Interviewer: Which surface of the target, a bacterial thymidylate kinase, does this 71-residue minibinder cover?

The target sequence is: MLITFEGIEGCGKSTQVELLYTYLTQKGRVVVKTREPGGTPFGEALRKVCLAKDMTVFPLSELLAFMAIRSQHVEEVIMPALEKGKIVLCDRFVDATYAYQGYGRGIDRGTIETLNRLVTRGIEPDLTVLLDCTAGVGLKRKAGHHPSLDRFEKEALSFHRKIRNAYTKLAKDDSKRFFVVDAHGDVEAIHLTIREKVDSLLKDYGIQ

The starting binder is: MTEEERNALMLEKLRGIQERLESGESPPSQIDILFVIYAKYKFPDPEIQKAVRKLLNIFEEQDGDDFTPPM

A model of the two together, with the target as the first chain:
């Protein structure tokens, strides 16, 4: 079973992955926790190359590097784990590429779809947990200052509202795979909501 | 505003964020991370992208932090 976690930064993805991992492991499940981009020695090394301060990486090269990382990750980690009947929890997967490289950078959706089909070998998430929150949810007013944002900060929030809307559209177009969770609330309450959905899905698959 | 003036202001803002984080004044906020990611995707200027990558490396070093950006 492949369960992926998606959402903009600061919505609690890594926290919820860890809580679900701990729960399922305590229930005696065999669980693999992984992430993208990365998840393999090759993938983590290529991630570091893309973050190198003295290197220019153009958008197409960046996309192809992400596809190389995903190809290795599917072959080395995801597919073997699924073939052994394990539960895979993956922090970001194919939907992040549609949201950020597609909607965010404007790379052709058909190109992304073709590349994802190639590198995933036809593997699809059984469940995608979308942690949905507004951009700027953690923004706090400082003492003695008005809660105002400059032009670039407003542009950054507007960009991330577009990314959030892109995720919402992906979820709407594939409502059977996506589980949309309001990520503004209590961390434990969000975890219990995700836990219940996952337990129900495991029961439907005959995994007790 | 010209593209060059816009890029100069963005670079100044990114360097300001870097100085705050390196000084230890505060951890990265959501707005810091969202701002850097916005600059990554919308400012192709090589000097801005270099400043962006420096900041992404600082964010990457945060253990257990939900603010790890997509690449």
């Amino acid at each position: 079973m492949l369960i992926t976690f998606e959402g903009i930064e600061g919505c609690g993805k890594s926290t919820q992955v860890e809580l679900l991992y701990t729960y399922l492991t305590q229930k005696g499940r065999v669980v693999v926790k992984t992430r993208e981009p990365g998840g393999t020695p090759f993938g983590e090394a290529l991630r570091k190359v893309c973050l190198a301060k003295d290197m220019t990486v153009f958008p197409l090269s960046e996309l192809l590097a992400f596809m190389a990382i995903r190809s290795q990750h599917v072959e080395e980690v995801i597919m073997p784990a699924l073939e052994k009947g394990k539960i895979v929890l993956c922090d970001r997967f194919v939907d992040a590429t549609y949201a950020y490289q597609g909607y965010g950078r404007g790379i052709d959706r058909g190109t992304i779809e073709t590349l994802n089909r190639l590198v995933t070998r036809g593997i699809e998430p059984d469940l995608t947990v979308l942690l949905d929150c507004t951009a700027g949810v953690g923004l706090k007013r400082k003492a003695g200052h008005h809660p105002s944002l400059d032009r670039f900060e407003k542009e950054a929030l507007s960009f991330h509202r577009k990314i959030r809307n892109a995720y919402t559209k992906l979820a709407k177009d594939d409502s059977k795979r996506f589980f949309v969770v309001d990520a503004h609330g209590d961390v434990e309450a969000i975890h219990l909501t995700i836990r219940e959905k996952v337990d129900s899905l495991l029961k439907d698959y005959g995994i007790q | 505003m010209t593209e060059e003036e816009r890029n100069a202001l963005m670079l100044e803002k990114l360097r300001g964020i870097q100085e705050r984080l390196e000084s230890g004044e505060s951890p990265p906020s959501q707005i810091d991370i969202l701002f850097v990611i916005y600059a990554k995707y919308k400012f192709p200027d090589p000097e801005i992208q270099k400043a962006v990558r420096k900041l992404l490396n600082i964010f990457e070093e945060q253990d257990g932090d939900d603010f790890t950006p997509p690449m």

Designer: The binder's first two helices lie against the target helix carrying Phe152 and Phe159, and the second also reaches target Tyr100 and Arg105. The third meets the region around target Leu51, while the tail passes the target's glycine-rich loop at Gly10. All structures and outcomes here come from computation, with none measured by experiment.

Interviewer: Each mutant is built on the best design so far, the reference, and compared with it. What does P70E do?

Designer: Pro70, in the binder's tail, rests on target Tyr100. The substitution is predicted to be neutral. Glutamate only grazes target Arg92, Ala96 and Tyr100, so the proline's packing seems dispensable. Neutral substitutions are not carried forward.

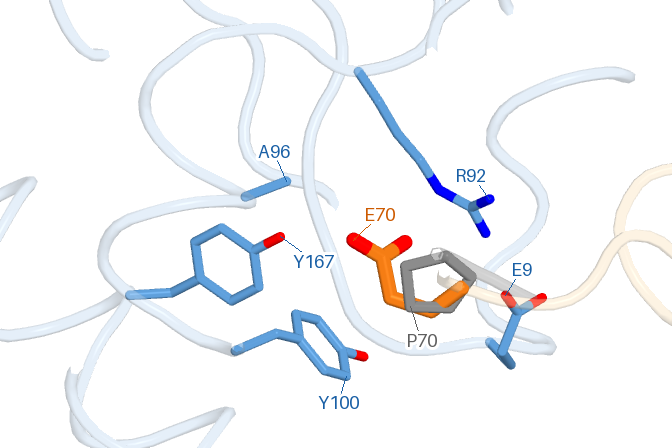
P70E near target Arg92, Ala96 and Tyr100, with the old side chain gray, the new one orange and target residues blue. The close-ups each come from a single predicted structure, whose polar contacts are dashed; the discussion ignores those that don't recur across predictions.

Interviewer: And R53Y with F67H?

Designer: Binder Arg53, in the third helix, touches target Leu51 and hydrogen-bonds to the backbone of Ala52 and Met55; the tail's Phe67 brushes target Gly10. By the score, this mutant ties with the reference. Neither new side chain makes firm contact, suggesting that the original contacts contribute little.

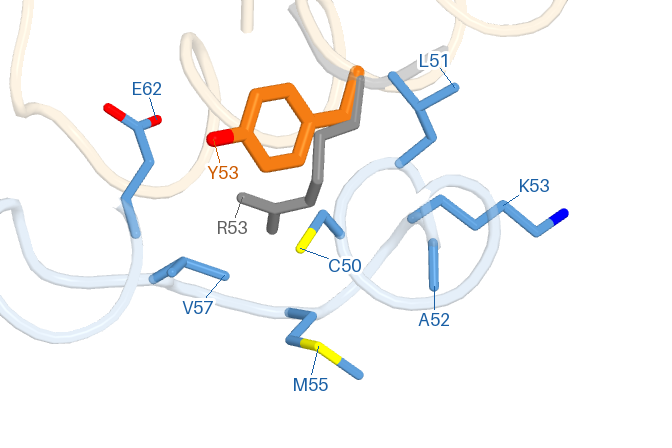
R53Y beside target Leu51, Ala52 and Met55.

Interviewer: What about Y38L with R53M?

Designer: Besides Arg53, this replaces binder Tyr38, which extends from the second helix onto target Glu155, Ala156 and Phe159 and hydrogen-bonds to Glu155. The mutant is inferior by the score and is dropped. Leucine loses that bond and the Phe159 contact, while methionine keeps only target Leu51. Losing the aromatic ring and its hydroxyl is a plausible cause, but neither substitution is tested alone.

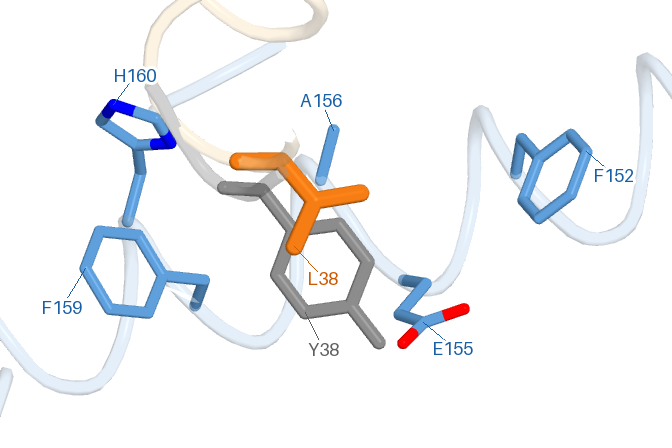
Y38L beside target Glu155, Ala156 and Phe159.

Interviewer: How does R53Y fare alongside M71I?

Designer: Arg53 again changes, now with the binder's terminal Met71, which touches target Pro37, Leu51 and Phe66 and bonds through its backbone to Gln101. The predicted effect is neutral. Tyrosine lies against target Leu51 and Lys53, and isoleucine retains Leu51 and Phe66. New contacts from binder Thr68 may offset the losses.

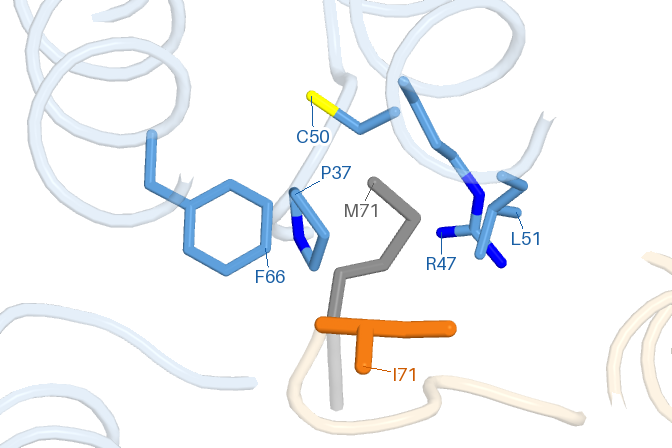
M71I among target Pro37, Leu51 and Phe66.

Interviewer: What happens with Y41M?

Designer: Binder Tyr41, in the second helix, sits against target Tyr100, Arg105 and Phe159 and hydrogen-bonds to Gln101. This substitution is predicted to be beneficial, and the mutant becomes the reference. Methionine keeps the packing without that bond, and binder Thr68 gains contact with target Asp91. A flexible hydrophobic chain may fit more easily between these large side chains.

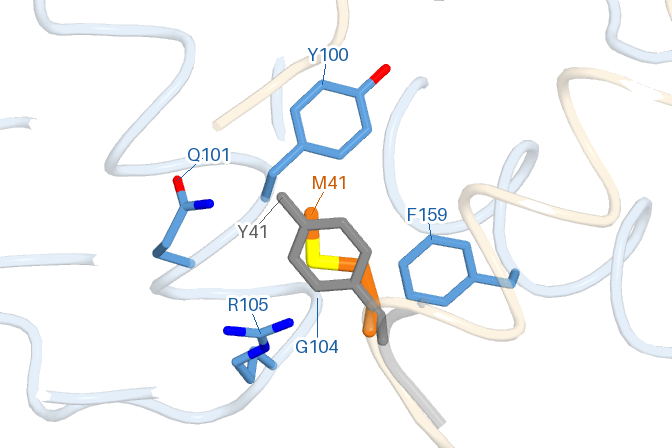
Y41M among target Tyr100, Gln101, Arg105 and Phe159.

Interviewer: And K42M with D66T?

Designer: Binder Lys42 ends the second helix, touching target Phe159 and bonding to the Gly104 backbone. The tail's Asp66 only skims target Glu9 and Ser14 in this reference. The score is essentially unchanged. Methionine preserves the Phe159 contact and threonine meets Ser14, so the lysine's hydrogen bond appears nonessential.

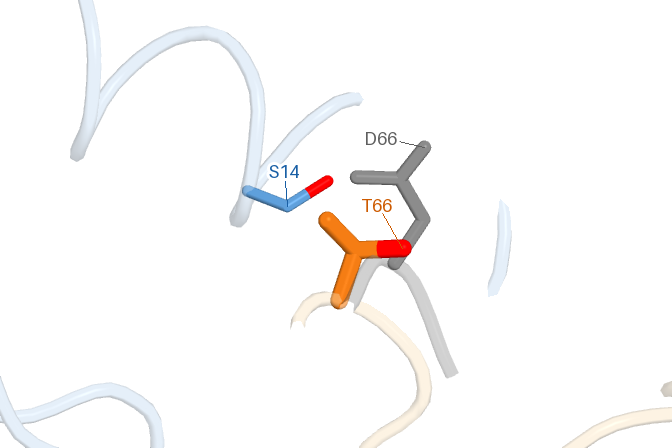
D66T beside target Ser14.

Interviewer: What about K40W with D65L?

Designer: Binder Lys40, in the second helix, forms a salt bridge with target Glu62 but sits near the positive Arg105. The tail's Asp65 scarcely reaches target Ser14. This mutant is superior by the score, so both substitutions join Y41M in the reference.

Tryptophan hydrogen-bonds to target Glu62 and packs against it and Phe66, while leucine has no stable target contact. Binder Arg53 also changes partners, pairing with Glu62. Added packing and relief of charge repulsion could explain the gain, though the credit belongs to the pair.

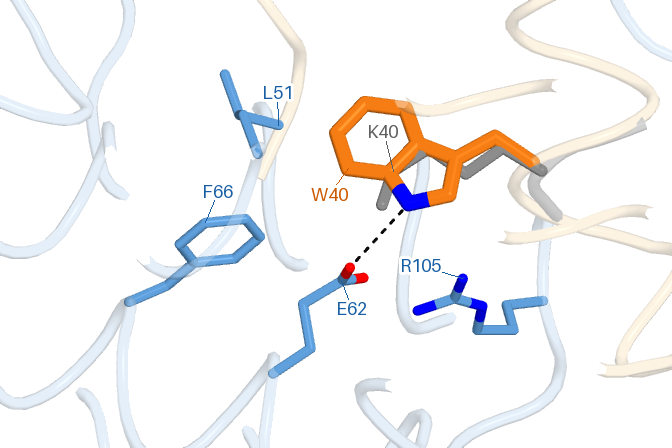
K40W among target Glu62, Phe66 and Arg105.

Interviewer: What does I31K do?

Designer: Binder Ile31, in the second helix, leans on target Leu139. The prediction is neutral. Lysine keeps that contact and forms a salt bridge with target Glu153, but approaches Arg141, so attraction and repulsion may cancel.

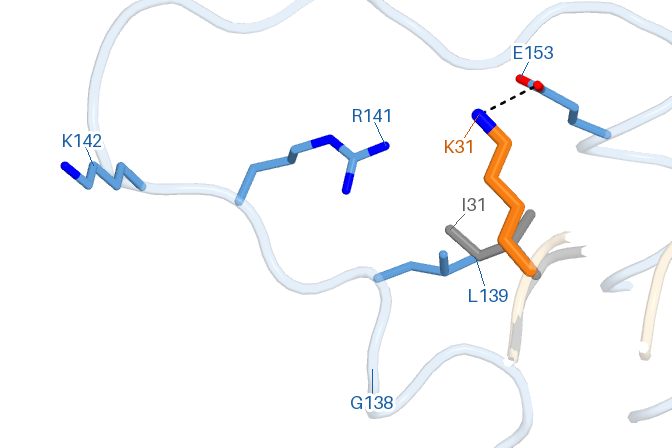
I31K near target Leu139, Arg141 and Glu153.

Interviewer: And F35V?

Designer: Binder Phe35, on the same helix, contacts target Phe152 and Ala156. By the score, valine is superior, and it enters the reference. It touches target Glu153 and Ala156, while binder Gln30 gains a bond to the backbone of target Val137. Perhaps the smaller side chain lets the helix settle more comfortably.

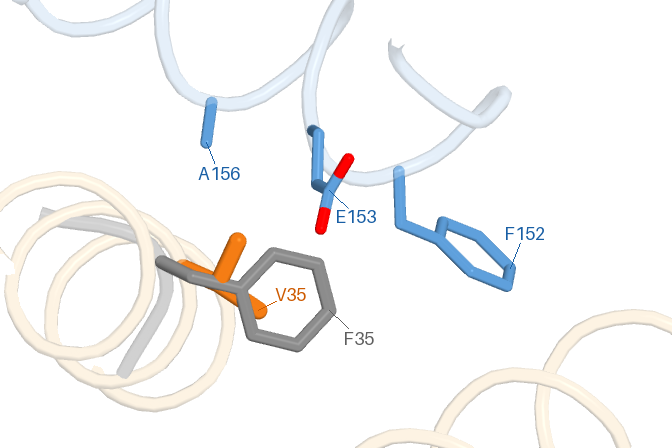
F35V beside target Phe152, Glu153 and Ala156.

Interviewer: How does Q30N compare?

Designer: Binder Gln30, early in the second helix, touches target Gly136 and bonds to the backbone of Val137 and Gly138. Shortening it is predicted to be neutral. Asparagine hardly reaches that loop, suggesting these bonds matter little.

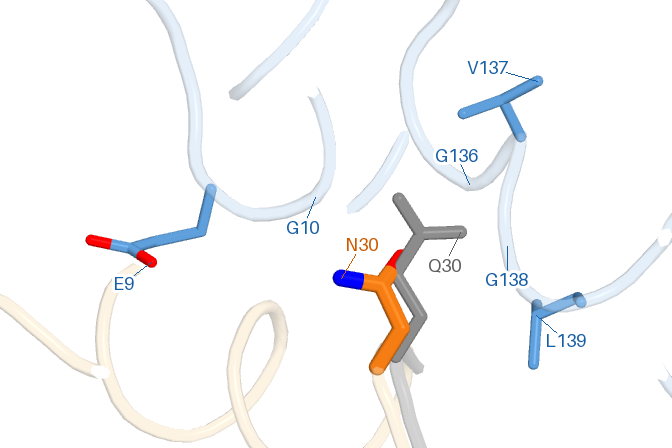
Q30N near target Gly136, Val137 and Gly138.

Interviewer: And Q30I with M41F?

Designer: Binder Gln30 holds that same loop, and binder Met41 lies against target Tyr100, Arg105 and Phe159. The mutant scores level with the reference. Isoleucine trades hydrogen bonds for packing against target Glu9, Gly10 and Leu139, while phenylalanine keeps methionine's partners. A ring is therefore tolerated at position 41, at least in this pair, so size alone may not explain the advantage over tyrosine.

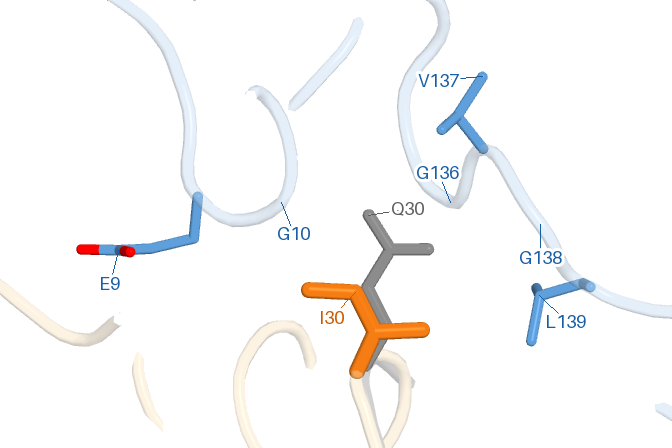
Q30I near target Glu9, Gly10 and Leu139.

Interviewer: What about P46S?

Designer: Binder Pro46, in the third helix, lightly touches target Thr56. Serine is predicted to be neutral. It makes equally faint contact, as might be expected at the interface's edge.

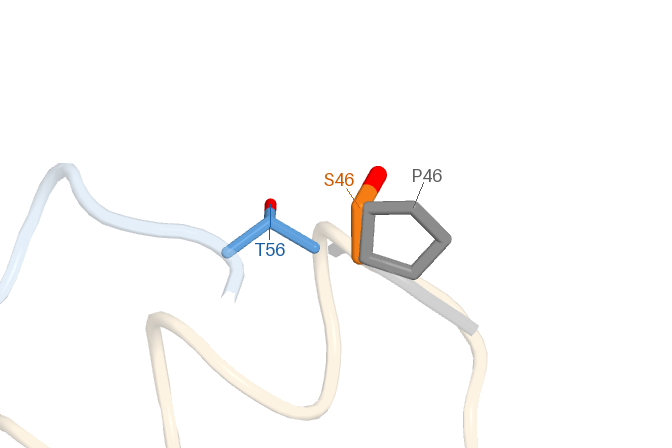
P46S beside target Thr56.

Interviewer: What happens with D66S?

Designer: In the current reference, binder Asp66 bonds to the backbone of target Gly12, Lys13 and Ser14, and to the Ser14 side chain. The score barely moves. Serine retains only the side-chain bond. Backbone amides generally suit a carboxylate, so the contacts do not explain this tolerance.

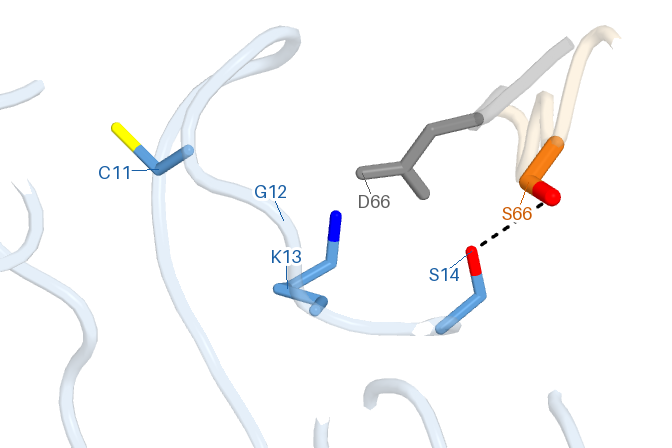
D66S beside target Gly12, Lys13 and Ser14.

Interviewer: And R53H?

Designer: Binder Arg53 now pairs with target Glu62, bonds to the Cys50 backbone and touches Leu51, Ala52 and Val57. The predicted effect is again neutral. Histidine packs against target Leu51 and Ala52 and bonds to the backbone of Ala52 and Met55, possibly compensating for the salt bridge.

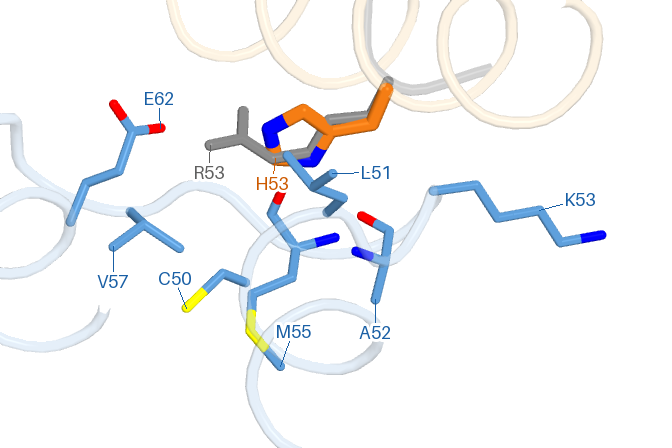
R53H among target Leu51, Ala52, Met55 and Glu62.

Interviewer: How about L9A with Q30L?

Designer: Binder Leu9, in the first helix, rests on target Phe152, while binder Gln30 meets the target's Gly136 loop. The mutant is neither superior nor inferior by the score. Alanine still reaches Phe152, and the new leucine contacts target Glu9, Gly10, Gly136 and Leu139. Packing may again stand in for hydrogen bonds.

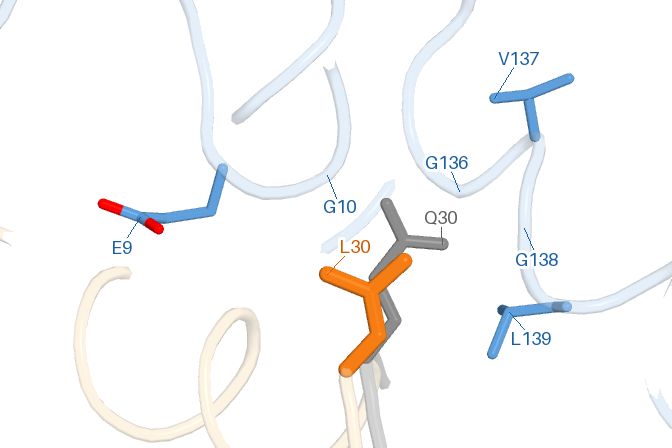
Q30L near target Glu9, Gly10, Gly136 and Leu139.

Interviewer: What does M71R do?

Designer: Binder Met71 here touches target Glu36, Pro37 and Phe66, with its backbone bonded to Gln101. The substitution is predicted to be neutral. Arginine keeps Phe66, and its backbone bonds to target Arg70 and Thr97 instead, suggesting an adaptable tail end.

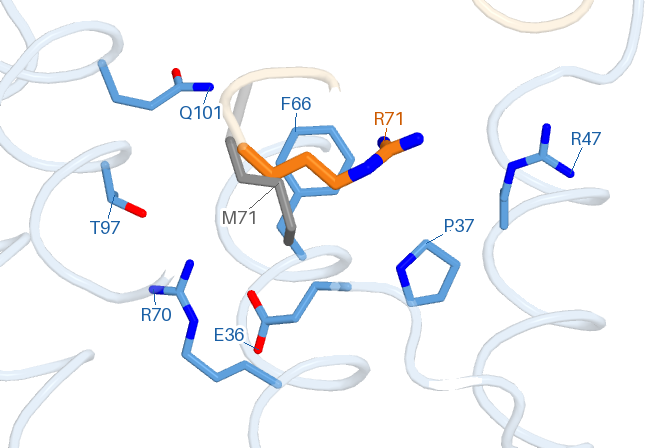
M71R among target Phe66, Arg70, Thr97 and Gln101.

Interviewer: Which design ranks best overall?

Designer: The one carrying F35V, K40W, Y41M and D65L, which is far superior to the start by the score and has a confidently predicted interface.

Its sequence is: MTEEERNALMLEKLRGIQERLESGESPPSQIDILVVIYAWMKFPDPEIQKAVRKLLNIFEEQDGLDFTPPM

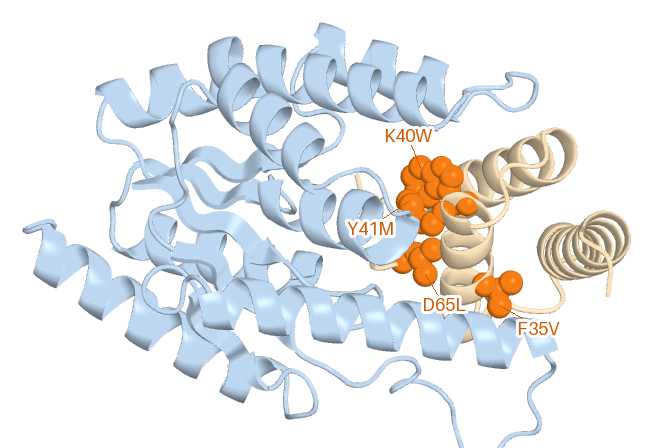
The final complex, with the target pale blue, the binder pale orange and side chains that differ from the start as orange spheres.

Interviewer: So what does this target want from a binder?

Designer: The predictions favor well-fitted packing along the binder's second helix: a small hydrophobic residue at 35 against target Ala156, methionine at 41 among target Tyr100, Arg105 and Phe159, and tryptophan at 40 against target Glu62 and Phe66, although that is seen only with D65L. They also favor keeping tyrosine at 38 and avoiding the combination of Y38L and R53M.

Around this core, the first helix covers target Phe152, the third covers Leu51, and the tail follows the glycine-rich loop. Binder positions 30, 53, 66 and 71 accept varied side chains without predicted gain. Avoid judging a substitution by an added salt bridge or hydrogen bond alone, since several come and go here with little change in predicted binding.